User: The target is a DinB-like domain-containing protein from an Anaerolineales bacterium, possibly one domain of it: MESLSIFQGNRGYIERVIGSLSDEQMLAMSDGFDNNIAWNLGHLIVVQQSLIYRLSGLDTLTSRTHVAQFSPGTSPADWKKSPNMAELRSLLTESTKKATADAQARVFETAVYTPYTTTTNFDLPTFADAINFNLYHEGLHFGAIMALRNLVK

The starting design is a 79-residue minibinder: SSDDEIEKELEERFKDWLQKDKQNVFLLMYSIIMFFPGKKISPRIQKFLFKLAEKIKDPEQRKIFKEHLKIFFEVMQSN

In silico complex, binder last:
Amino acid sequence: MESLSIFQGNRGYIERVIGSLSDEQMLAMSDGFDNNIAWNLGHLIVVQQSLIYRLSGLDTLTSRTHVAQFSPGTSPADWKKSPNMAELRSLLTESTKKATADAQARVFETAVYTPYTTTTNFDLPTFADAINFNLYHEGLHFGAIMALRNLVK
Amino acid sequence: SSDDEIEKELEERFKDWLQKDKQNVFLLMYSIIMFFPGKKISPRIQKFLFKLAEKIKDPEQRKIFKEHLKIFFEVMQSN
Repeated sequence: MESLSIFQGNRGYIERVIGSLSDEQMLAMSDGFDNNIAWNLGHLIVVQQSLIYRLSGLDTLTSRTHVAQFSPGTSPADWKKSPNMAELRSLLTESTKKATADAQARVFETAVYTPYTTTTNFDLPTFADAINFNLYHEGLHFGAIMALRNLVK
Repeated sequence: SSDDEIEKELEERFKDWLQKDKQNVFLLMYSIIMFFPGKKISPRIQKFLFKLAEKIKDPEQRKIFKEHLKIFFEVMQSN
């Protein structure tokens, strides 16, 4: 499936970039940005879990703490405590493995998808729409991670 | 690579997308985003992308693409 291959490729890029960064670099705030690498990473994971799993009536890998820290509208300035970085790094790997395995096992074909409208007022009436929007959204936040990476060196 | 080369590459990606049997505006956005990983996008290229957007025939897809171009430029462009 083309969308799964794109997802896996993009997650591979994210893992390689994140693997080259210290926790300090990921948590650093840079001039001109309201967020950091850690936030963008947590955000793309939380949104993927929401769009693909929660909207399908399936359990997510994300905790209430992850949702509170990384959901749309949040920022590092509002964090009451810093993210657990080892947990966040593990979540990237585990969310990728689970989504890959579930897609291969055709889990989403029997799930009941709930149509959704994004915070930017864009309708996702089918699961395929959610998949394609998520690919775009992960790419967007990977681009943000790359821009921030150039600054934290 | 010059802005001329960048415009040529973007035009080719857009032409390829326009020829697809099933067009998904977010896959087009993804293709464009991955062309610029971590790079600032010049005002000339931003304007060119909005010009290319006018070639999207479906008014709703065109509106969505333009809105998400703005989001992309904001995410990639600091103050």

Where do they meet?

Reply: Mostly along the target's helices. Binder helix 2 lays F26, M29, Y30 and I33 across a surface that includes target F122, F133, Y136, G139 and L140. From binder helix 4, I64 meets target F122, H68 hydrogen-bonds to Y136, and F72 and V75 rest on L140. The backbone of binder G38, in a loop, hydrogen-bonds to target N150. All structures and outcomes here are computed, not measured in an assay.

User: In the first trial, is binding worse or better with the binder mutation G38→L?

Reply: Worse, by prediction. Glycine's backbone bonds to target N150, whereas the leucine variant cannot be placed reliably. The loop may need glycine's small size or flexibility. The starting design remains the reference, the best so far, on which each trial builds.

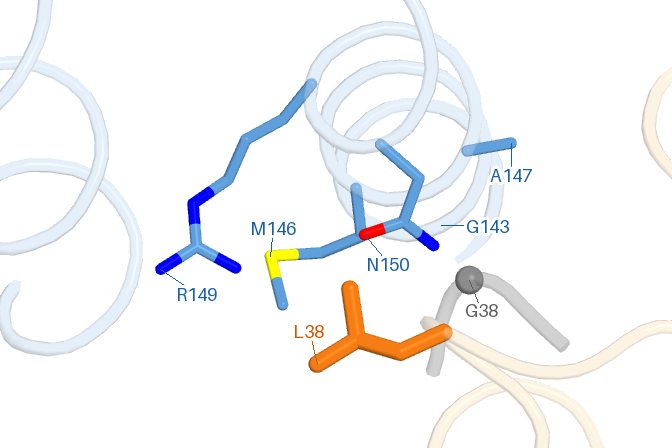
G38→L is overlaid on the earlier pose near target M146, A147 and N150, with the old residue gray, the new orange and the target's blue. These views use one predicted model apiece and draw its polar contacts as dashes; a bond that most other predictions lack is treated as absent in the text.

User: Would Q77→G hurt how the binder sticks?

Reply: No, it is predicted to help. Glutamine in this tail position has no stable contact, while glycine grazes target G32 and F33. Losing the side chain may let the tail settle closer. G77 joins the reference.

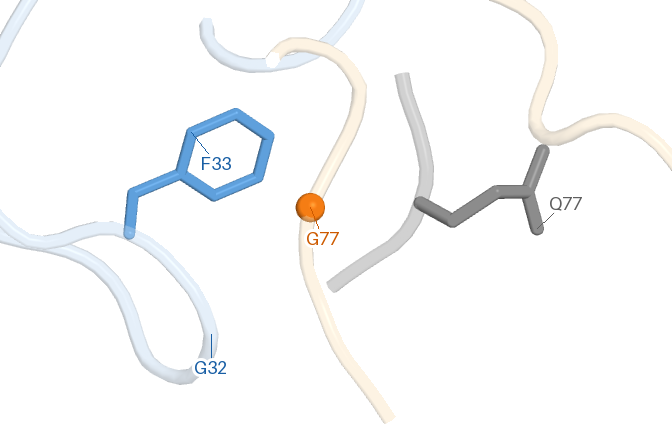
Q77→G is shown beside target G32 and F33.

User: True or false: relative to the reference, Y30→M would favor binding.

Reply: False; it is expected to disfavor binding strongly. The helix 2 tyrosine lies against target I6, Y136 and G139, and with methionine no dependable arrangement emerges. A thin, flexible chain probably cannot replace the broad ring.

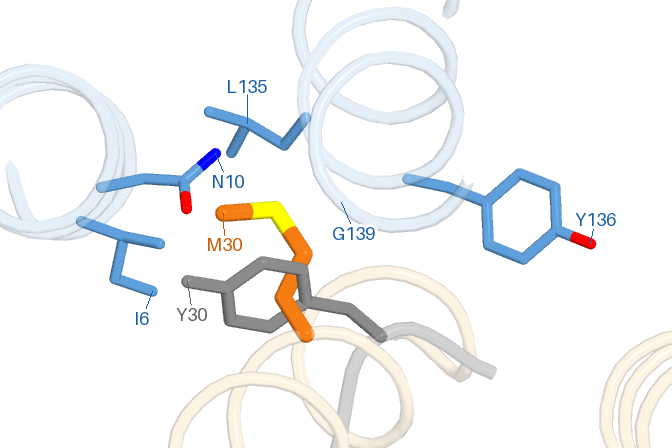
Y30→M is shown with target I6, N10, Y136 and G139.

User: Is binding lower or higher after P37→L?

Reply: Much higher, as modelled. The loop proline only brushes target M146, but leucine nestles against Y13, F142 and M146, plausibly burying this hydrophobic patch. L37 is carried forward.

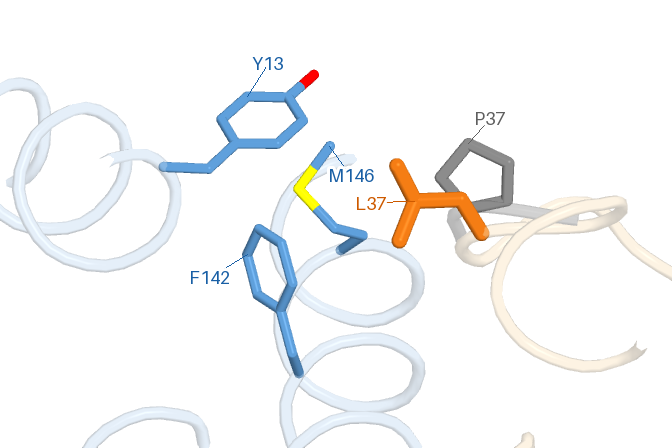
P37→L is shown with target Y13, F142 and M146.

User: Is binding worse or better with I33→V and L37→I?

Reply: Far worse, in the prediction. Binder V33 keeps target Y136 and G139 but loses L140, and I37 retains only target F142. Binder Y30 also leaves target G139, and binder S78 loses a backbone hydrogen bond to target G32. Reduced hydrophobic coverage is a likely cause, though the two mutations cannot be separated.

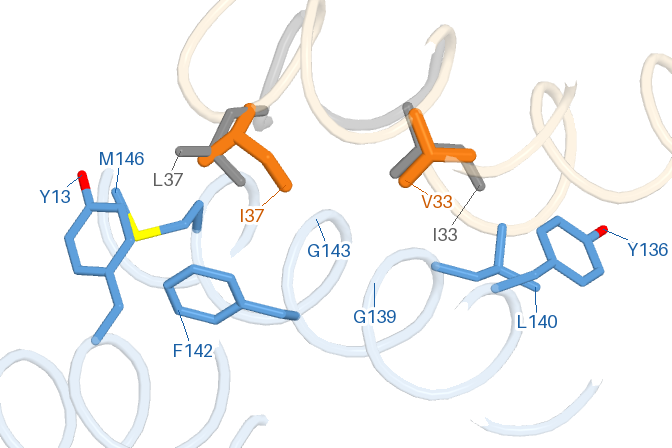
L37→I and I33→V are shown with target Y13, Y136, L140, F142 and M146.

User: Would V75→A with N79→L hurt binding?

Reply: Yes, the pair is predicted to hurt badly. Alanine still meets target L140, as valine does, and the binder's last residue has no lasting contact either way. The contacts do not explain this loss.

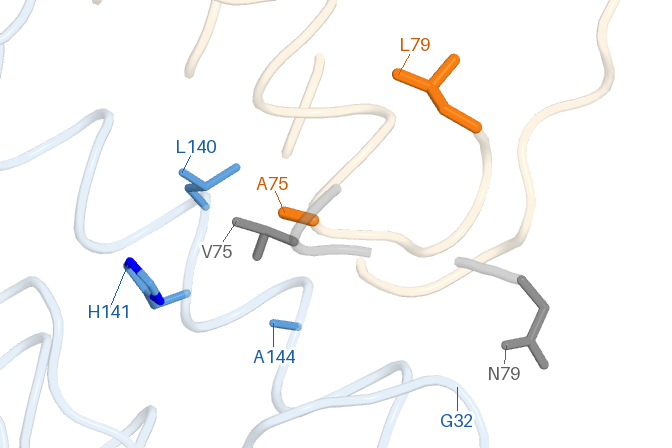
V75→A and N79→L are shown with target G32, L140 and A144.

User: True or false: K20→Q, L37→F and G77→S together would favor binding.

Reply: False; predicted binding falls sharply, and the binder's placement becomes uncertain. In the reference, K20 has no regular partner, L37 covers target Y13, F142 and M146, and G77 skims target G32 and F33. Extra bulk at 37 or 77 may be responsible, but neither is isolated.

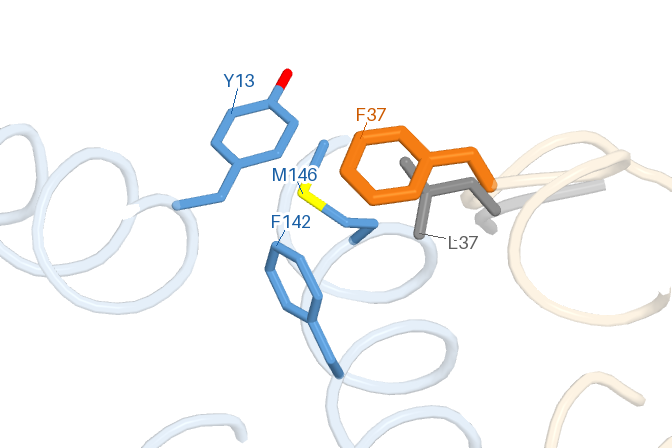
L37→F is shown with target Y13, F142 and M146.

User: Is binding lower or higher after F26→K, F72→M and N79→T?

Reply: Much lower, by computation, with no trustworthy structure for the complex. Beforehand, binder F26 sits against target F122, F133 and Y136, F72 meets target L140, and N79 has no settled contact. Two interface rings disappear at once, but no single mutation can be blamed.

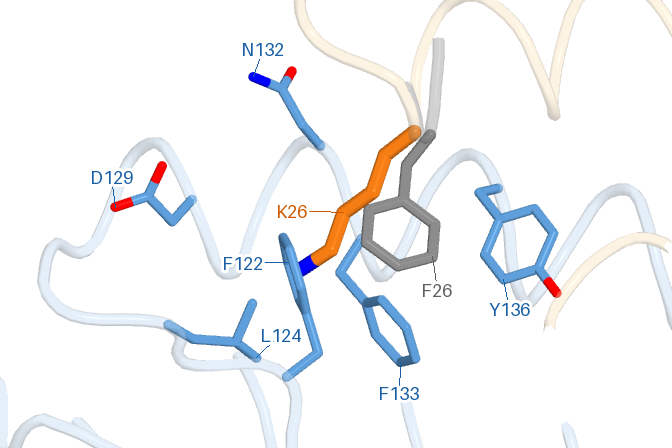
F26→K is overlaid on the earlier pose near target F122, D129, F133 and Y136.

User: Is binding worse or better with F26→G, G38→L and V75→L?

Reply: Predicted binding is far worse, and the new contacts are unclear. The trial removes the ring facing target F122, F133 and Y136, adds bulk near target N150, and enlarges a side chain on target L140. G38→L is unfavorable alone in the starting design, and glycine may also loosen helix 2.

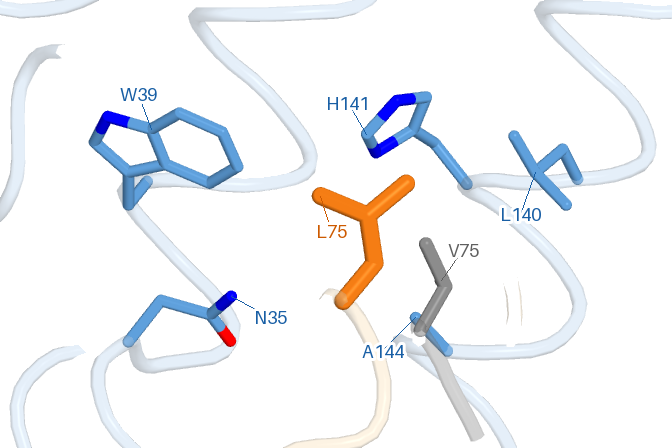
V75→L is shown with target W39, L140, H141 and A144.

User: Would N24→A with L37→A hurt binding?

Reply: Yes, a large loss is expected. Binder N24 lightly touches target N132 and L37 covers the patch around target F142, while the double mutant finds no convincing position. Alanine is probably too short for that patch, although the change at 24 may contribute.

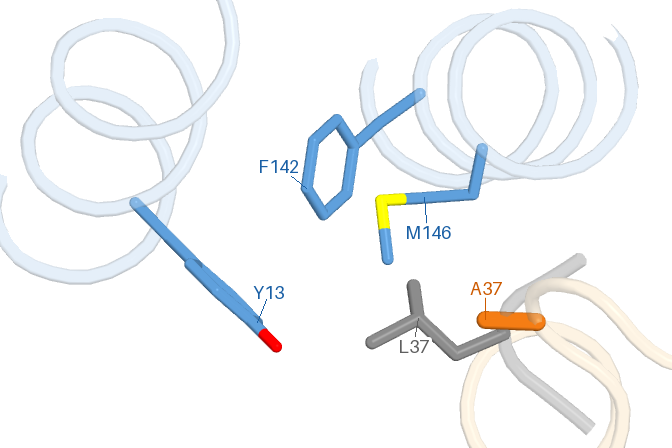
L37→A is shown with target Y13, F142 and M146.

User: True or false: I71→L, G77→W and S78→Y would favor binding.

Reply: False; they are predicted to disfavor it heavily. In helix 4, position 71 trades glancing contacts with target T120, Y136 and L140 for firmer contact with L140. W77 loses glycine's touch on target G32 and F33, and Y78 brushes them without serine's backbone bond to G32. Binder F26 also leaves target F122 and gains N132, while binder E67 and H68 pick up F122. Bulky rings may unsettle the tail, but the effects are entangled.

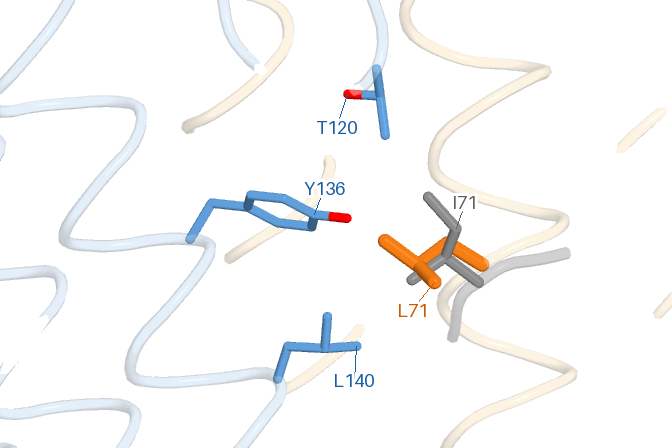
I71→L is shown with target T120, Y136 and L140.

User: Is binding lower or higher after F36→L?

Reply: Much lower, as modelled. Neither residue at this helix 2 position steadily touches the target, yet binder Y30 loses target G139 and binder S78 loses its bond to target G32. The ring may support the binder's own shape, holding other residues in place.

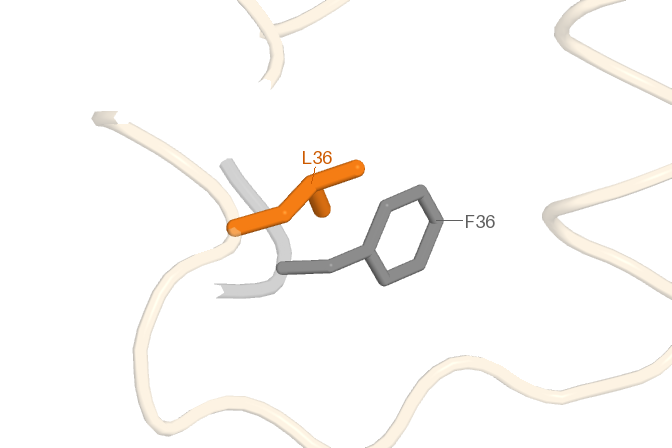
F36→L is shown with no target residue near enough to draw.

User: Is binding worse or better with F72→M, E74→K and S78→N?

Reply: Better, by prediction. Methionine takes over phenylalanine's contact with target L140, position 74 in helix 4 still has no stable partner, and N78 gives up the backbone bond to target G32. These contacts do not account for the gain, but they suggest that bond is dispensable. All three mutations enter the reference.

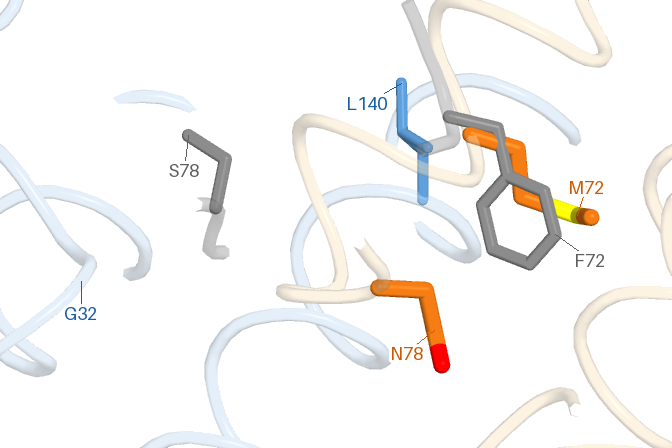
F72→M and S78→N are shown with target G32 and L140.

User: Would D21→E with N24→D hurt binding?

Reply: No, they are expected to help. Loop position 21 has no consistent contact before or after. Binder N24 only grazes target N132, whereas D24 presses against it and forms a hydrogen bond. That may outweigh repulsion from nearby target D129, though D24 is not tested alone. Both mutations are kept.

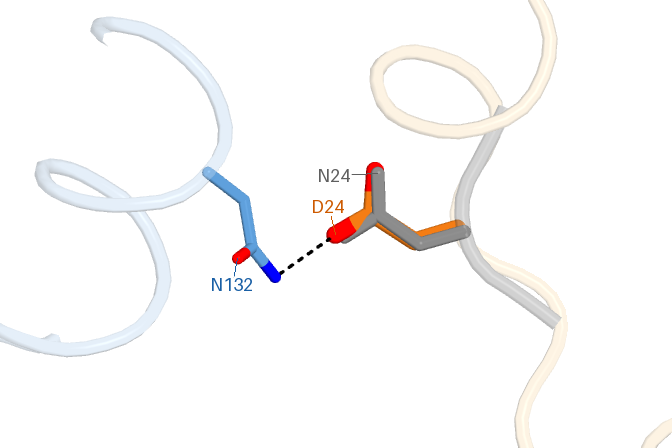
N24→D is shown beside target N132.

User: True or false: relative to the reference, G77→N would favor binding.

Reply: False; computed binding is far worse. Asparagine loses glycine's light contact with target F33, which binder N78 now leans on, and binder G38 loses its bond to target N150. As with glutamine here, a side chain may obstruct a tail shape that glycine allows.

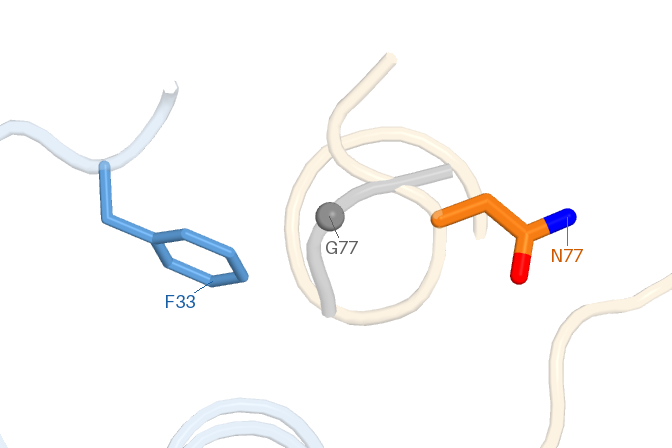
G77→N is shown beside target F33.

User: Is binding lower or higher after F26→K alone?

Reply: Neither; the prediction is essentially the same. Lysine keeps target F122 and F133, loses Y136, adds L124 and N132, and forms a salt bridge with D129. Binder V25 gains target F122 and binder H68 bonds to the backbone of target T120, while binder D24 no longer packs against N132. The new interactions may offset the lost ring. The earlier loss involving K26 therefore seems to depend on its companion mutations or background. The reference keeps F26.

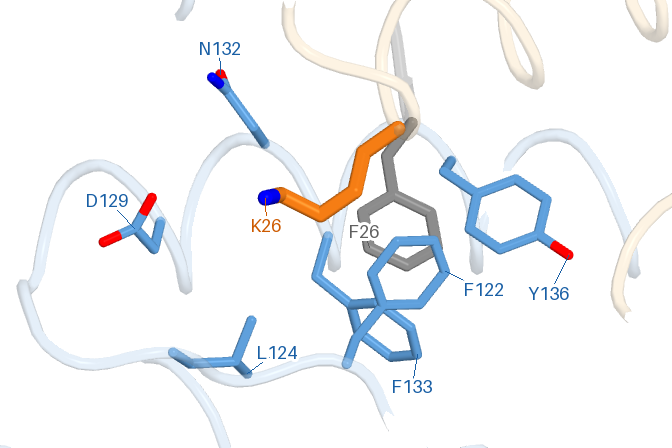
F26→K is shown with target F122, L124, D129, N132 and F133.

User: Is binding worse or better with S42→T, Q61→L and I64→K?

Reply: Worse, as predicted. Positions 42 and 61 make no steady contact in either form, while K64 loses isoleucine's hold on target F122. Binder G38 also loses its bond to target N150, although binder F26 gains target L124 and N132, and binder N78 gains target F33. Replacing a hydrophobic contact with a charge is a plausible but unisolated cause.

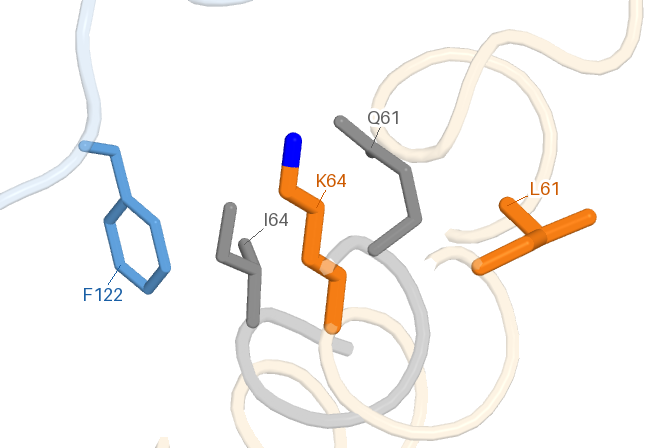
I64→K and Q61→L are shown with target F122.

User: Would I33→L hurt binding?

Reply: Yes, it is predicted to hurt greatly. Leucine meets target Y136, G139 and L140 just as isoleucine does, but binder G38 loses its bond to target N150. The different branching may shift how helix 2 and the following loop sit.

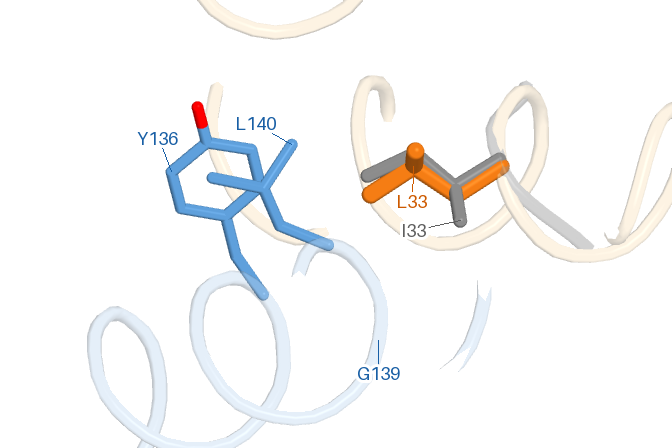
I33→L is shown with target Y136, G139 and L140.

User: Which design is best overall?

Reply: The one carrying D21→E, N24→D, P37→L, F72→M, E74→K, Q77→G and S78→N. Its predicted binding is far better than the starting design's, and its interface is modelled with confidence.

Its sequence is: SSDDEIEKELEERFKDWLQKEKQDVFLLMYSIIMFFLGKKISPRIQKFLFKLAEKIKDPEQRKIFKEHLKIMFKVMGNN

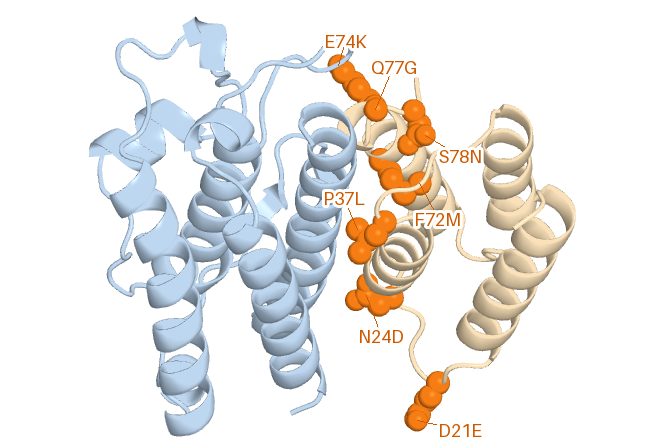
The final complex has the target in pale blue and the binder in pale orange, with side chains that differ from the start as orange spheres.

User: What does this target want from a binder?

Reply: The predictions favor closely fitted, mostly hydrophobic side chains: leucine at binder 37 against target Y13, F142 and M146, tyrosine at 30 against target I6, N10, L135 and Y136, and isoleucine at 33 over target Y136, G139 and L140. In the favored helix 4, I64 and H68 meet target F122, H68 bonds to Y136, and M72, V75 and M76 gather on L140.

Polar contacts seem to suit the area around target N132 and D129. Aspartate at binder 24 is favored alongside E21, and position 26 accepts phenylalanine or, in the final background, lysine.

The predictions also favor glycine at binder 38 and 77, and phenylalanine at 36 despite its lack of steady target contact. They argue against adding bulk at those glycines, replacing the ring at 30 with methionine, or assuming that similar hydrophobic residues are interchangeable at 33, 36 and probably 37.